# A minibinder against bacterial phosphoglycerate kinase

The starting design is a 65-residue minibinder that lays four strands and their loops against bacterial phosphoglycerate kinase. Every structure and binding effect here is computed, not measured.

Target: MELKLITEVDDLRGKYVIVRASFNVPLVEGRVRNDFRLKRALPTLKFLQDNGAKTIVISHIGREPEETLMPVYEELKNALPMKWGGKITDEAFVDIRNNLQEGEIVVCENLRQDEREEANDPVLAEIIANFGDLYVNDAFAEAHREHTSTLGVAKLLPAYAGITLSEEVEHLAKMMSPKSPSILLLGGAKFETKMPLVEKYLELYDHVFIGGALTHDILKARGLEIGKSLVSDVSLVEAPFLWSEKVLVPIDVVVEGKNGEETKPADSVLPEDIIYDLGYETIMMLKPYIEKAETILWNGPFGNYEKGFEEGTEAVAELVAGASGFSVIGGGDTVAAVNKLNLADKFGFMSIGGGSMLTLLEYGSTPALEVLRR

Starting binder: MSLRLRYAERESNGDYYFELYDDDEDDWIYAIFDPRTGEVVGWYGSDDNEDEVRERVLEEFEELR

Predicted structure:
Amino acid sequence: MELKLITEVDDLRGKYVIVRASFNVPLVEGRVRNDFRLKRALPTLKFLQDNGAKTIVISHIGREPEETLMPVYEELKNALPMKWGGKITDEAFVDIRNNLQEGEIVVCENLRQDEREEANDPVLAEIIANFGDLYVNDAFAEAHREHTSTLGVAKLLPAYAGITLSEEVEHLAKMMSPKSPSILLLGGAKFETKMPLVEKYLELYDHVFIGGALTHDILKARGLEIGKSLVSDVSLVEAPFLWSEKVLVPIDVVVEGKNGEETKPADSVLPEDIIYDLGYETIMMLKPYIEKAETILWNGPFGNYEKGFEEGTEAVAELVAGASGFSVIGGGDTVAAVNKLNLADKFGFMSIGGGSMLTLLEYGSTPALEVLRR
Amino acid sequence: MSLRLRYAERESNGDYYFELYDDDEDDWIYAIFDPRTGEVVGWYGSDDNEDEVRERVLEEFEELR
Repeated sequence: MELKLITEVDDLRGKYVIVRASFNVPLVEGRVRNDFRLKRALPTLKFLQDNGAKTIVISHIGREPEETLMPVYEELKNALPMKWGGKITDEAFVDIRNNLQEGEIVVCENLRQDEREEANDPVLAEIIANFGDLYVNDAFAEAHREHTSTLGVAKLLPAYAGITLSEEVEHLAKMMSPKSPSILLLGGAKFETKMPLVEKYLELYDHVFIGGALTHDILKARGLEIGKSLVSDVSLVEAPFLWSEKVLVPIDVVVEGKNGEETKPADSVLPEDIIYDLGYETIMMLKPYIEKAETILWNGPFGNYEKGFEEGTEAVAELVAGASGFSVIGGGDTVAAVNKLNLADKFGFMSIGGGSMLTLLEYGSTPALEVLRR
Repeated sequence: MSLRLRYAERESNGDYYFELYDDDEDDWIYAIFDPRTGEVVGWYGSDDNEDEVRERVLEEFEELR
């Protein structure tokens, strides 16, 4: 997917640019508690400021209409000069907008205070669009939403991707058209949410490795004993991929059994065992696939991190870090393993943006992203 | 459970701040819990299932006290 980039627009000076930013961050006692995502918004805002744009920032925060973006504005104004605009629908905003000078940024109040935001209301979209000459979406975390600020406004103006959103989409788009040989490494706990990815990516990739608690569902469907191990609320017995030669599964596992922790063949699990991690033979089985891959996509851990079973995930991280193929990695525990081992710079792209990675991989696009397409 | 605790802290006002990660949805959830009322009083990040998140926050609070 190729997006229209705001960085490619030649004439921004004096133009009113509406930016959908990702400002949905936690507040405690009226102060920003975790500013990680706010820092991701700065490159686009600084670019626009440096190019003399009159920037109008819109976003939401929290779930309740009482939530305000004022604390986010207070935090951000320390990094870049900006003004508070209040509600974009207030009569007072007209004068604030009209008095913006080149390079100035105004931050508007939480759009979810207006129920029309979530409804993708065309009247609200027109009100907002009439303040701007151009639209920029820099909110990758919200790119799957069909809201006024992510879709409706974008349909009424020349629409562009911001710096942060374009980086996420560009790297993830490469994973949807992989260079062969290709492998997907898939972990996590719920097959209900991962099934569409398995089915889609068996068509796109040469191999799909199914690890983590997802392994339990595969082994059970193949008629093997999984003991007391966690299973999803899904039946895979009739799934076409269950016996596909492209599907790789663990050949040995680490269990907690009657006599404590041990590693055993995946077909030797006892009724009293609980599977918690990959075994060493599984790591060695994966090695040639990972080393030969031109494309590696990895999402989710392979062991039970809450119980301290990290070694399988960390061993795979070492293999991927040593491989020459292009790698994209996501998932909190997966990223944590890479950072613990100081391997972050060995990966092609590490996705740390909210819930949109799996959404984009599953659906391939959204209406909000299609408006930004070249 | 697909919601995994990544950070927890008791704030100076007595509330508890939780950072939760949903490995299956690849999404962050931030919750502010008031132990005096037993309620989640702030909710940020994903628009995930409210009942599931509330249940996990209560479980994590019971482990901390």

Binder Tyr44 nestles between the target loops carrying Pro26 and Gly62. Binder Glu9 and Asp47 pair with target arginines, while binder Arg4 and Arg6 pair with target Asp333.

Each variant is compared with the baseline, the best design so far. Residues belong to the binder unless marked as the target's.

## The loops and outer strands

Do isoleucine in place of Trp43 and alanine in place of Ser46 make a better or a worse binder? Neither; predicted binding stays comparable, and the baseline stands. Isoleucine still rests against target Arg63, and alanine keeps the backbone hydrogen bond to it, which needs no serine hydroxyl.

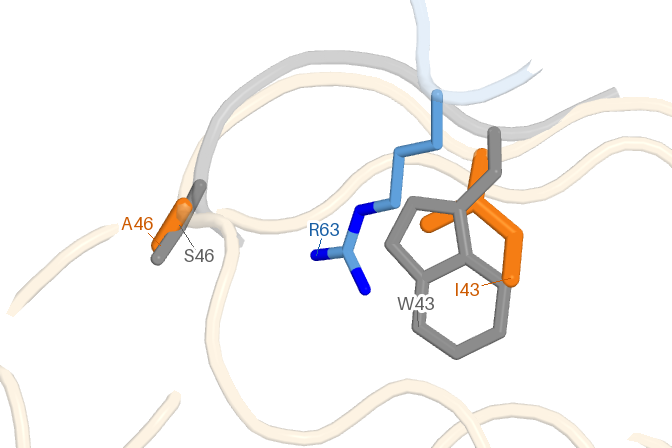
Isoleucine in place of Trp43 and alanine in place of Ser46 beside target Arg63, with old side chains gray, new ones orange and target residues blue. In every panel, a dashed line is a polar contact in that particular model; the discussion ignores those that don't recur across predictions.

How do proline in place of Glu25 and isoleucine in place of Trp43 look for binding? Poor; predicted binding deteriorates. Position 25 only grazes the target either way, while Asp47 stops packing against target Arg145. Since the previous variant tolerates isoleucine, suspicion falls on proline, which restricts the backbone.

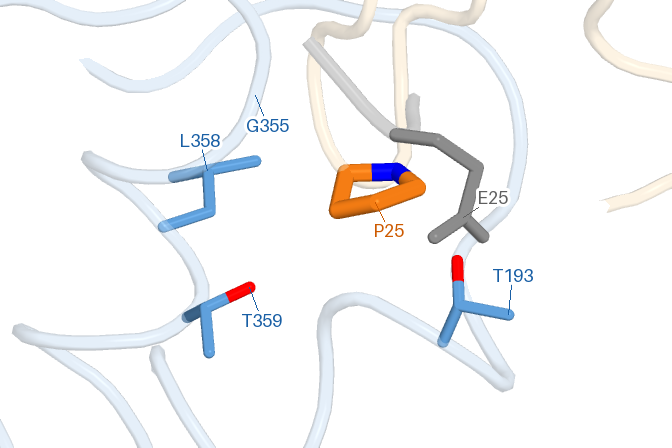
Proline in place of Glu25, near target Thr193, Gly355 and Leu358.

What is the binding outcome of tyrosine in place of Glu9 and histidine in place of Tyr44? Severely impaired predicted binding. Tyr9 lies against target Val28 and Glu29 but forfeits the salt bridge to target Arg33. The smaller His44 still reaches target Gly62 and Glu67 but loses most of tyrosine's packing. Either loss could matter.

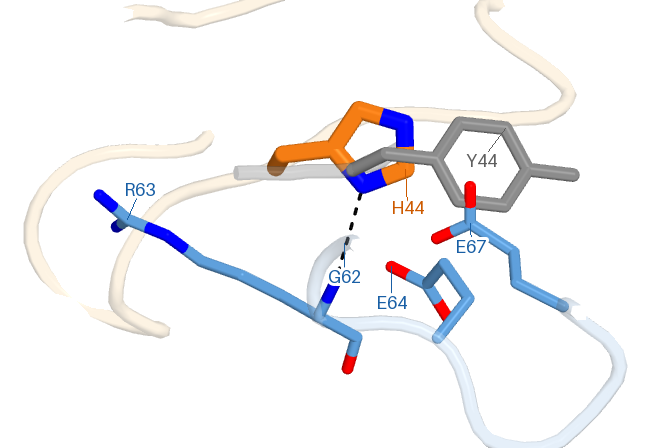
Histidine in place of Tyr44, near target Gly62 and Glu67, with the old binder overlaid on the new pose.

## The strands and turn facing target Asp333

Any binding penalty from valine in place of Arg4 and arginine in place of Glu50? Yes, a predicted penalty. Val4 keeps touching target Glu306 but cannot pair with target Asp333, while Arg50 gains a salt bridge to target Glu64. This trade does not clearly explain the decline.

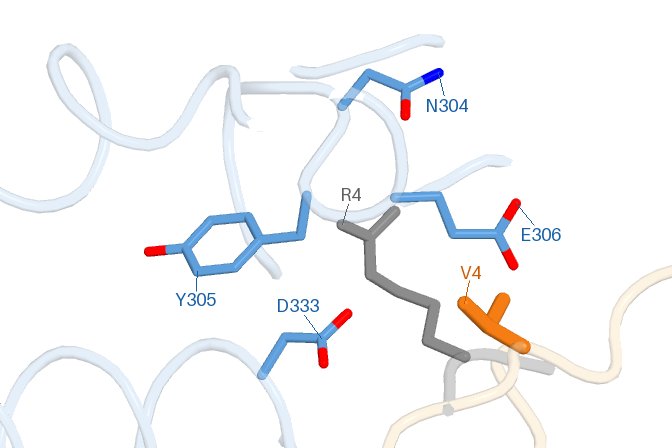
Valine in place of Arg4, near target Glu306 and Asp333.

Is the binder better or worse with phenylalanine in place of Tyr17 and arginine in place of Tyr21? Worse, by prediction. Phe17 preserves the contacts with target Pro26 and Arg33. Arg21 is the likelier cause: it gives up a ring's fit against target Gly331 and Gly332, along with a hydrogen bond.

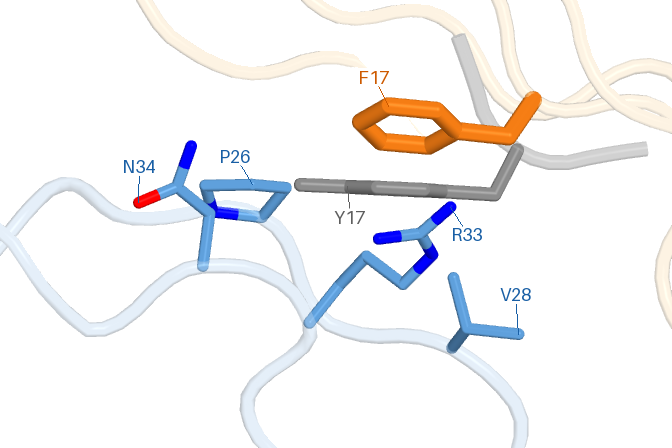
Phenylalanine in place of Tyr17, near target Pro26 and Arg33.

How does binding look with valine in place of Arg6 and tryptophan in place of Asp24? Poor; it is predicted to weaken. Val6 loses the salt bridge to target Asp333. Trp24 leans on target Thr193, abandoning aspartate's packing and hydrogen bond with target Lys190. Hydrophobic side chains seem a poor exchange for these polar links.

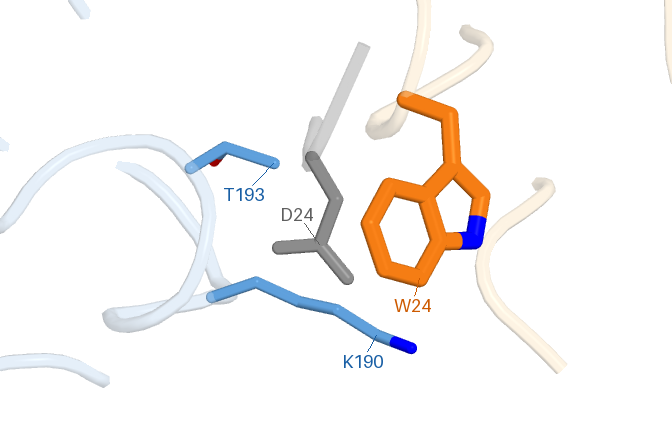
Tryptophan in place of Asp24, near target Lys190 and Thr193, with the old binder overlaid on the new pose.

How would you characterise glutamate in place of Asp24 with glutamine in place of Arg56? Modelled binding is impaired. The longer Glu24 misses the hydrogen bond to target Lys190's backbone, and neutral Gln56 loses the salt bridge to target Glu306. Arg4 and Arg6 take up that glutamate, apparently without compensating, and Arg4 loses its bridge to target Asp333.

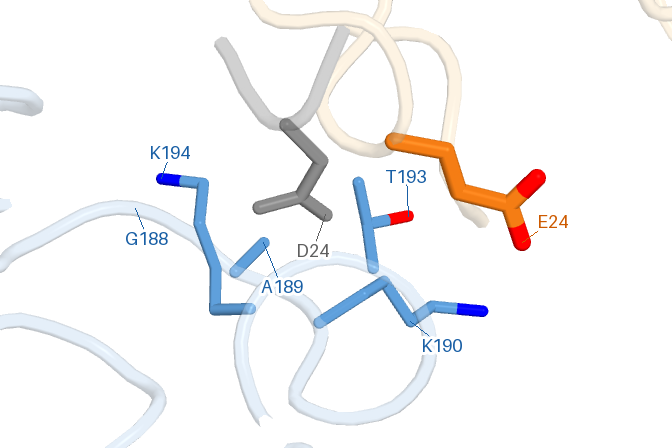
Glutamate in place of Asp24, near target Ala189, Lys190 and Thr193.

Is there a cost to glutamine in place of Leu3, leucine in place of Arg4, serine in place of Asp23 and glutamate in place of Asp27? Yes, predicted binding suffers. Ser23 removes a negative charge beside target Asp333 and Gln3 meets target Glu306, but Leu4 has no steady partner. Position 27 remains peripheral. These mixed changes single out no cause.

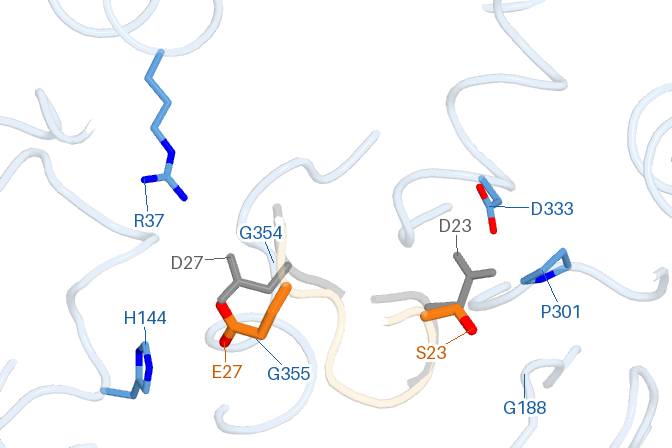
Serine in place of Asp23 and glutamate in place of Asp27, with target His144, Asp333 and Gly355.

Do threonine in place of Arg4, threonine in place of Glu11, phenylalanine in place of Tyr21 and glutamate in place of Asp23 make a better or a worse binder? A better one, by prediction, and all four swaps enter the baseline.

Thr11 sits against target Val28 and Glu29, and the backbones of Ser12 and Asn13 gain hydrogen bonds to that glutamate. Phe21 covers target Gly332 and Asp333, and the longer Glu23 reaches target Ala189. Together, this fit may outweigh losing Tyr21's hydrogen bond and the salt bridges from positions 4 and 11.

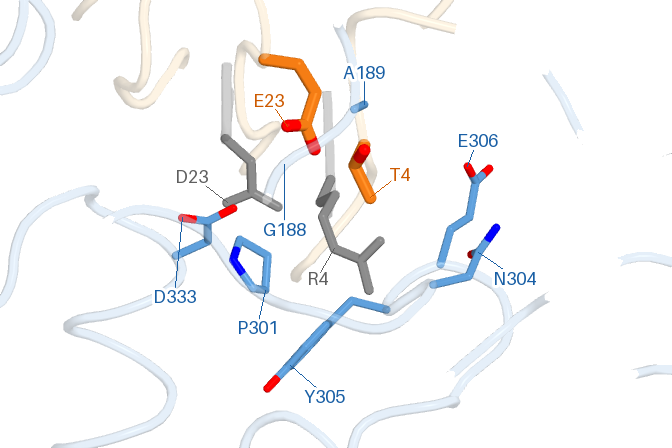
Glutamate in place of Asp23 and threonine in place of Arg4, with target Ala189, Glu306 and Asp333.

## Around the target's arginines

How does binding fare with phenylalanine in place of Arg6, asparagine in place of Trp28, aspartate in place of Trp43 and histidine in place of Asp48? Very poorly; predicted binding falls sharply. No reliable pose emerges, so the new contacts are unknown. The swaps remove Arg6's charge beside target Asp333, Trp28's ring over target Gly332 and Trp43's ring against target Arg63, any of which could contribute.

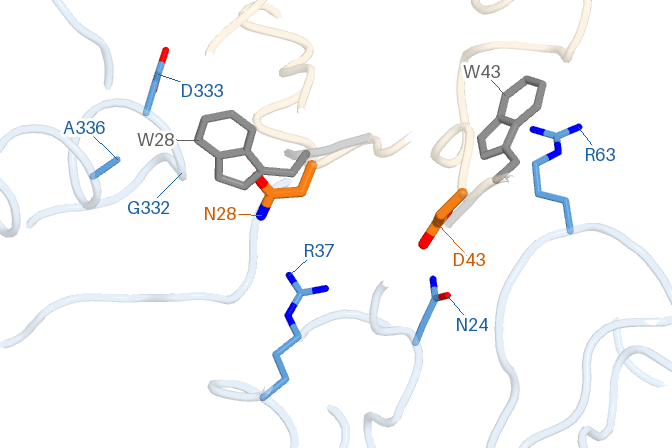
Asparagine in place of Trp28 and aspartate in place of Trp43, overlaid on the baseline pose near target Arg63, Gly332 and Asp333.

What follows from glutamate in place of Ser2, tryptophan in place of Glu9, isoleucine in place of Tyr30 and lysine in place of Asp47? Greatly impaired predicted binding, again without a trustworthy pose. Charge is a plausible reason: target Arg33 loses its partner Glu9, and lysine brings a positive charge where aspartate pairs with target Arg112 and Arg145.

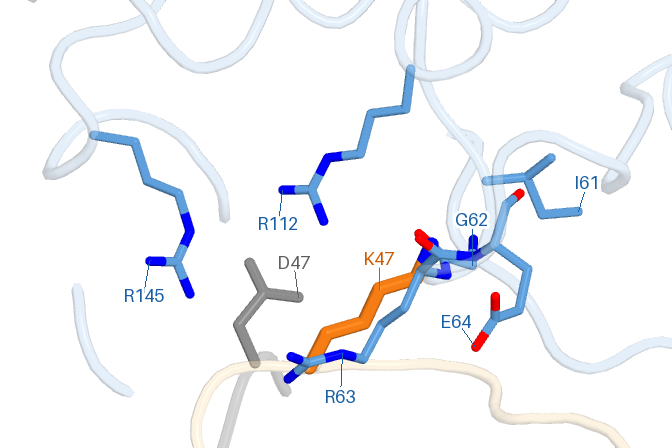
Lysine in place of Asp47, overlaid on the baseline pose near target Arg63, Arg112 and Arg145.

Any penalty from arginine in place of Leu3 and glutamine in place of Glu9? Yes, a large predicted one. Glutamine has nearly glutamate's shape but no charge, so the salt bridge to target Arg33 becomes an ordinary hydrogen bond. Position 3 makes no lasting target contact either way, which points toward position 9 without isolating it.

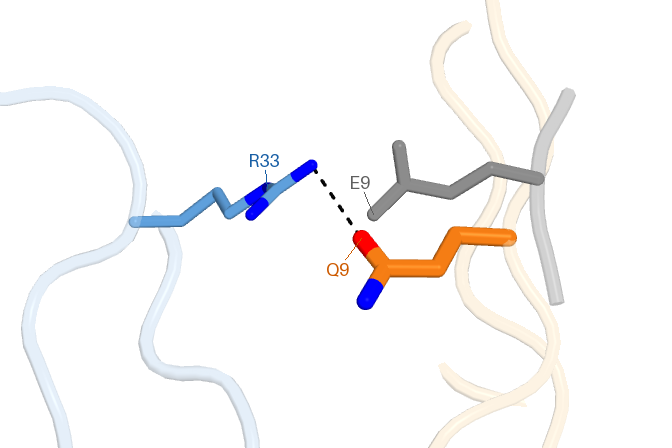
Glutamine in place of Glu9, beside target Arg33.

Would alanine in place of Gly42 and isoleucine in place of Trp43 give a better or a worse binder? A better one in the computation, so both swaps join the baseline. Local contacts hardly explain it: position 42 still skims target Glu67, and position 43 holds target Arg63 as before. Elsewhere, Glu23 gains packing against target Lys190, and Ser46 regains its backbone bond to target Arg63. The new pair may steady the strand, since alanine is less flexible than glycine and isoleucine favors strands.

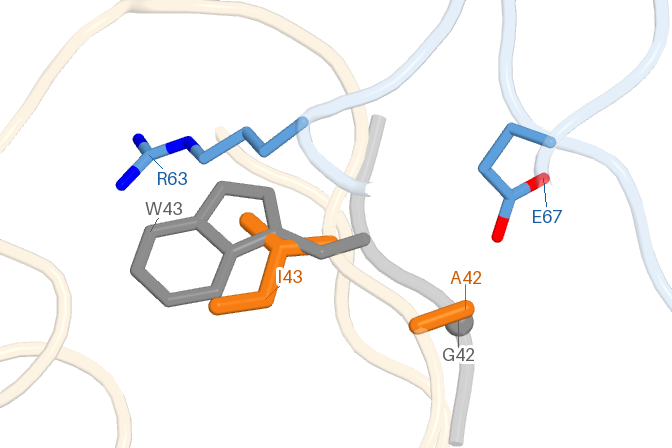
Alanine in place of Gly42 and isoleucine in place of Trp43, near target Arg63 and Glu67.

## The turn beside target Ala189 and Lys190

How do lysine in place of Glu9 and aspartate in place of Glu23 look? Poor; modelled binding deteriorates. Neither new residue holds the target steadily. Lysine cannot form a salt bridge with target Arg33, and the shorter aspartate loses glutamate's contacts with target Ala189, Lys190 and Thr193.

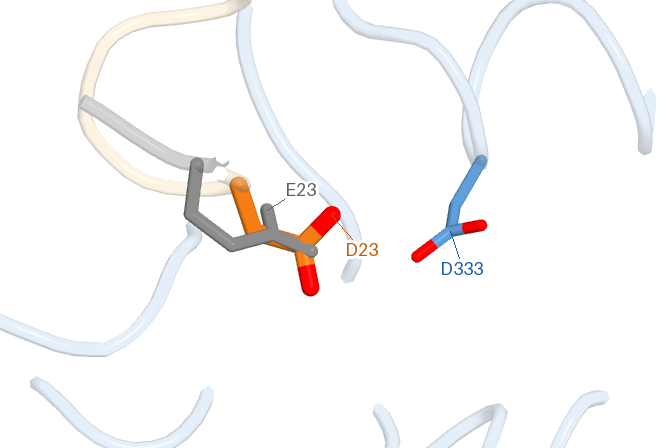
Aspartate in place of Glu23, with target Asp333 and the old binder overlaid on the new pose.

What is the outcome of glutamate in place of Thr11, aspartate in place of Glu23, glycine in place of Ala42 and proline in place of Glu50? Impaired predicted binding. Glu11 recovers its salt bridge to target Arg33, and Pro50 meets target Arg63. However, Ser12 and Asn13 lose their backbone bonds to target Glu29, and Asp23 retains only packing against target Lys190. These losses, perhaps with glycine's flexibility, appear to dominate.

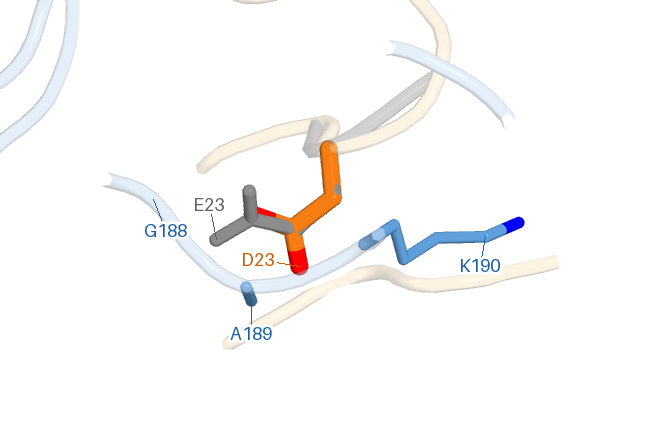
Aspartate in place of Glu23, near target Gly188, Ala189 and Lys190.

Any binding cost from aspartate in place of Glu23 and methionine in place of Tyr44? Yes, a computed penalty. Asp23 again misses target Ala189 and Thr193. Methionine touches target Pro26 and Leu27 but lacks tyrosine's broad ring and the hydroxyl that can bond to target Glu67. Both swaps may contribute.

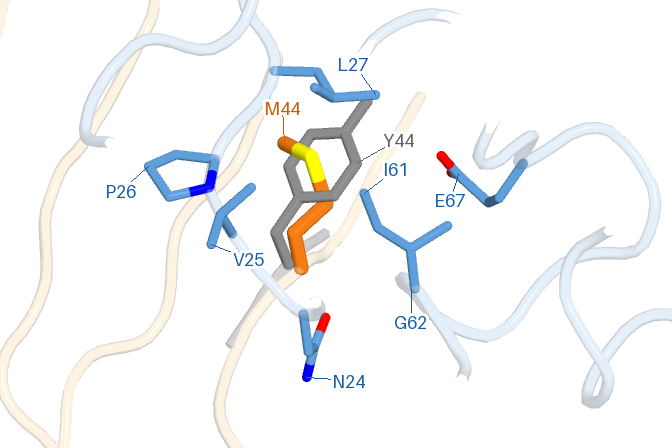
Methionine in place of Tyr44, near target Pro26, Leu27 and Glu67.

## The whole interface

The best design overall, predicted to bind better than the start, carries the new residues Thr4, Thr11, Phe21, Glu23, Ala42 and Ile43.

Final binder: MSLTLRYAERTSNGDYYFELFDEDEDDWIYAIFDPRTGEVVAIYGSDDNEDEVRERVLEEFEELR

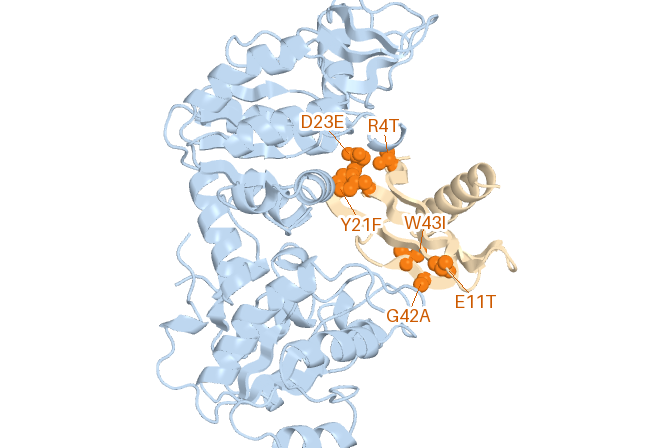
The final complex, with the target pale blue, the binder pale orange and side chains that differ from the start as orange spheres.

Because the swaps come in groups, preferences at single positions are inferences. The predictions favor matched charges: Glu9 facing target Arg33, Asp47 facing target Arg112 and Arg145, Asp24 beside target Lys190, and Arg6 and Arg56 facing target Asp333 and Glu306, respectively.

They also favor aromatic rings, with Tyr44 between the target loops and Phe21 and Trp28 over target Gly332. Glutamate's reach suits position 23, a small polar threonine suits position 11, and alanine with isoleucine suits positions 42 and 43. Arg4's charge, Tyr21's hydroxyl and Trp43's bulk appear dispensable in some combinations.

The predictions argue against removing the acid at position 9, replacing Tyr44, shortening Glu23, reversing the charge at position 47, or putting a hydrophobic side chain in place of Arg6.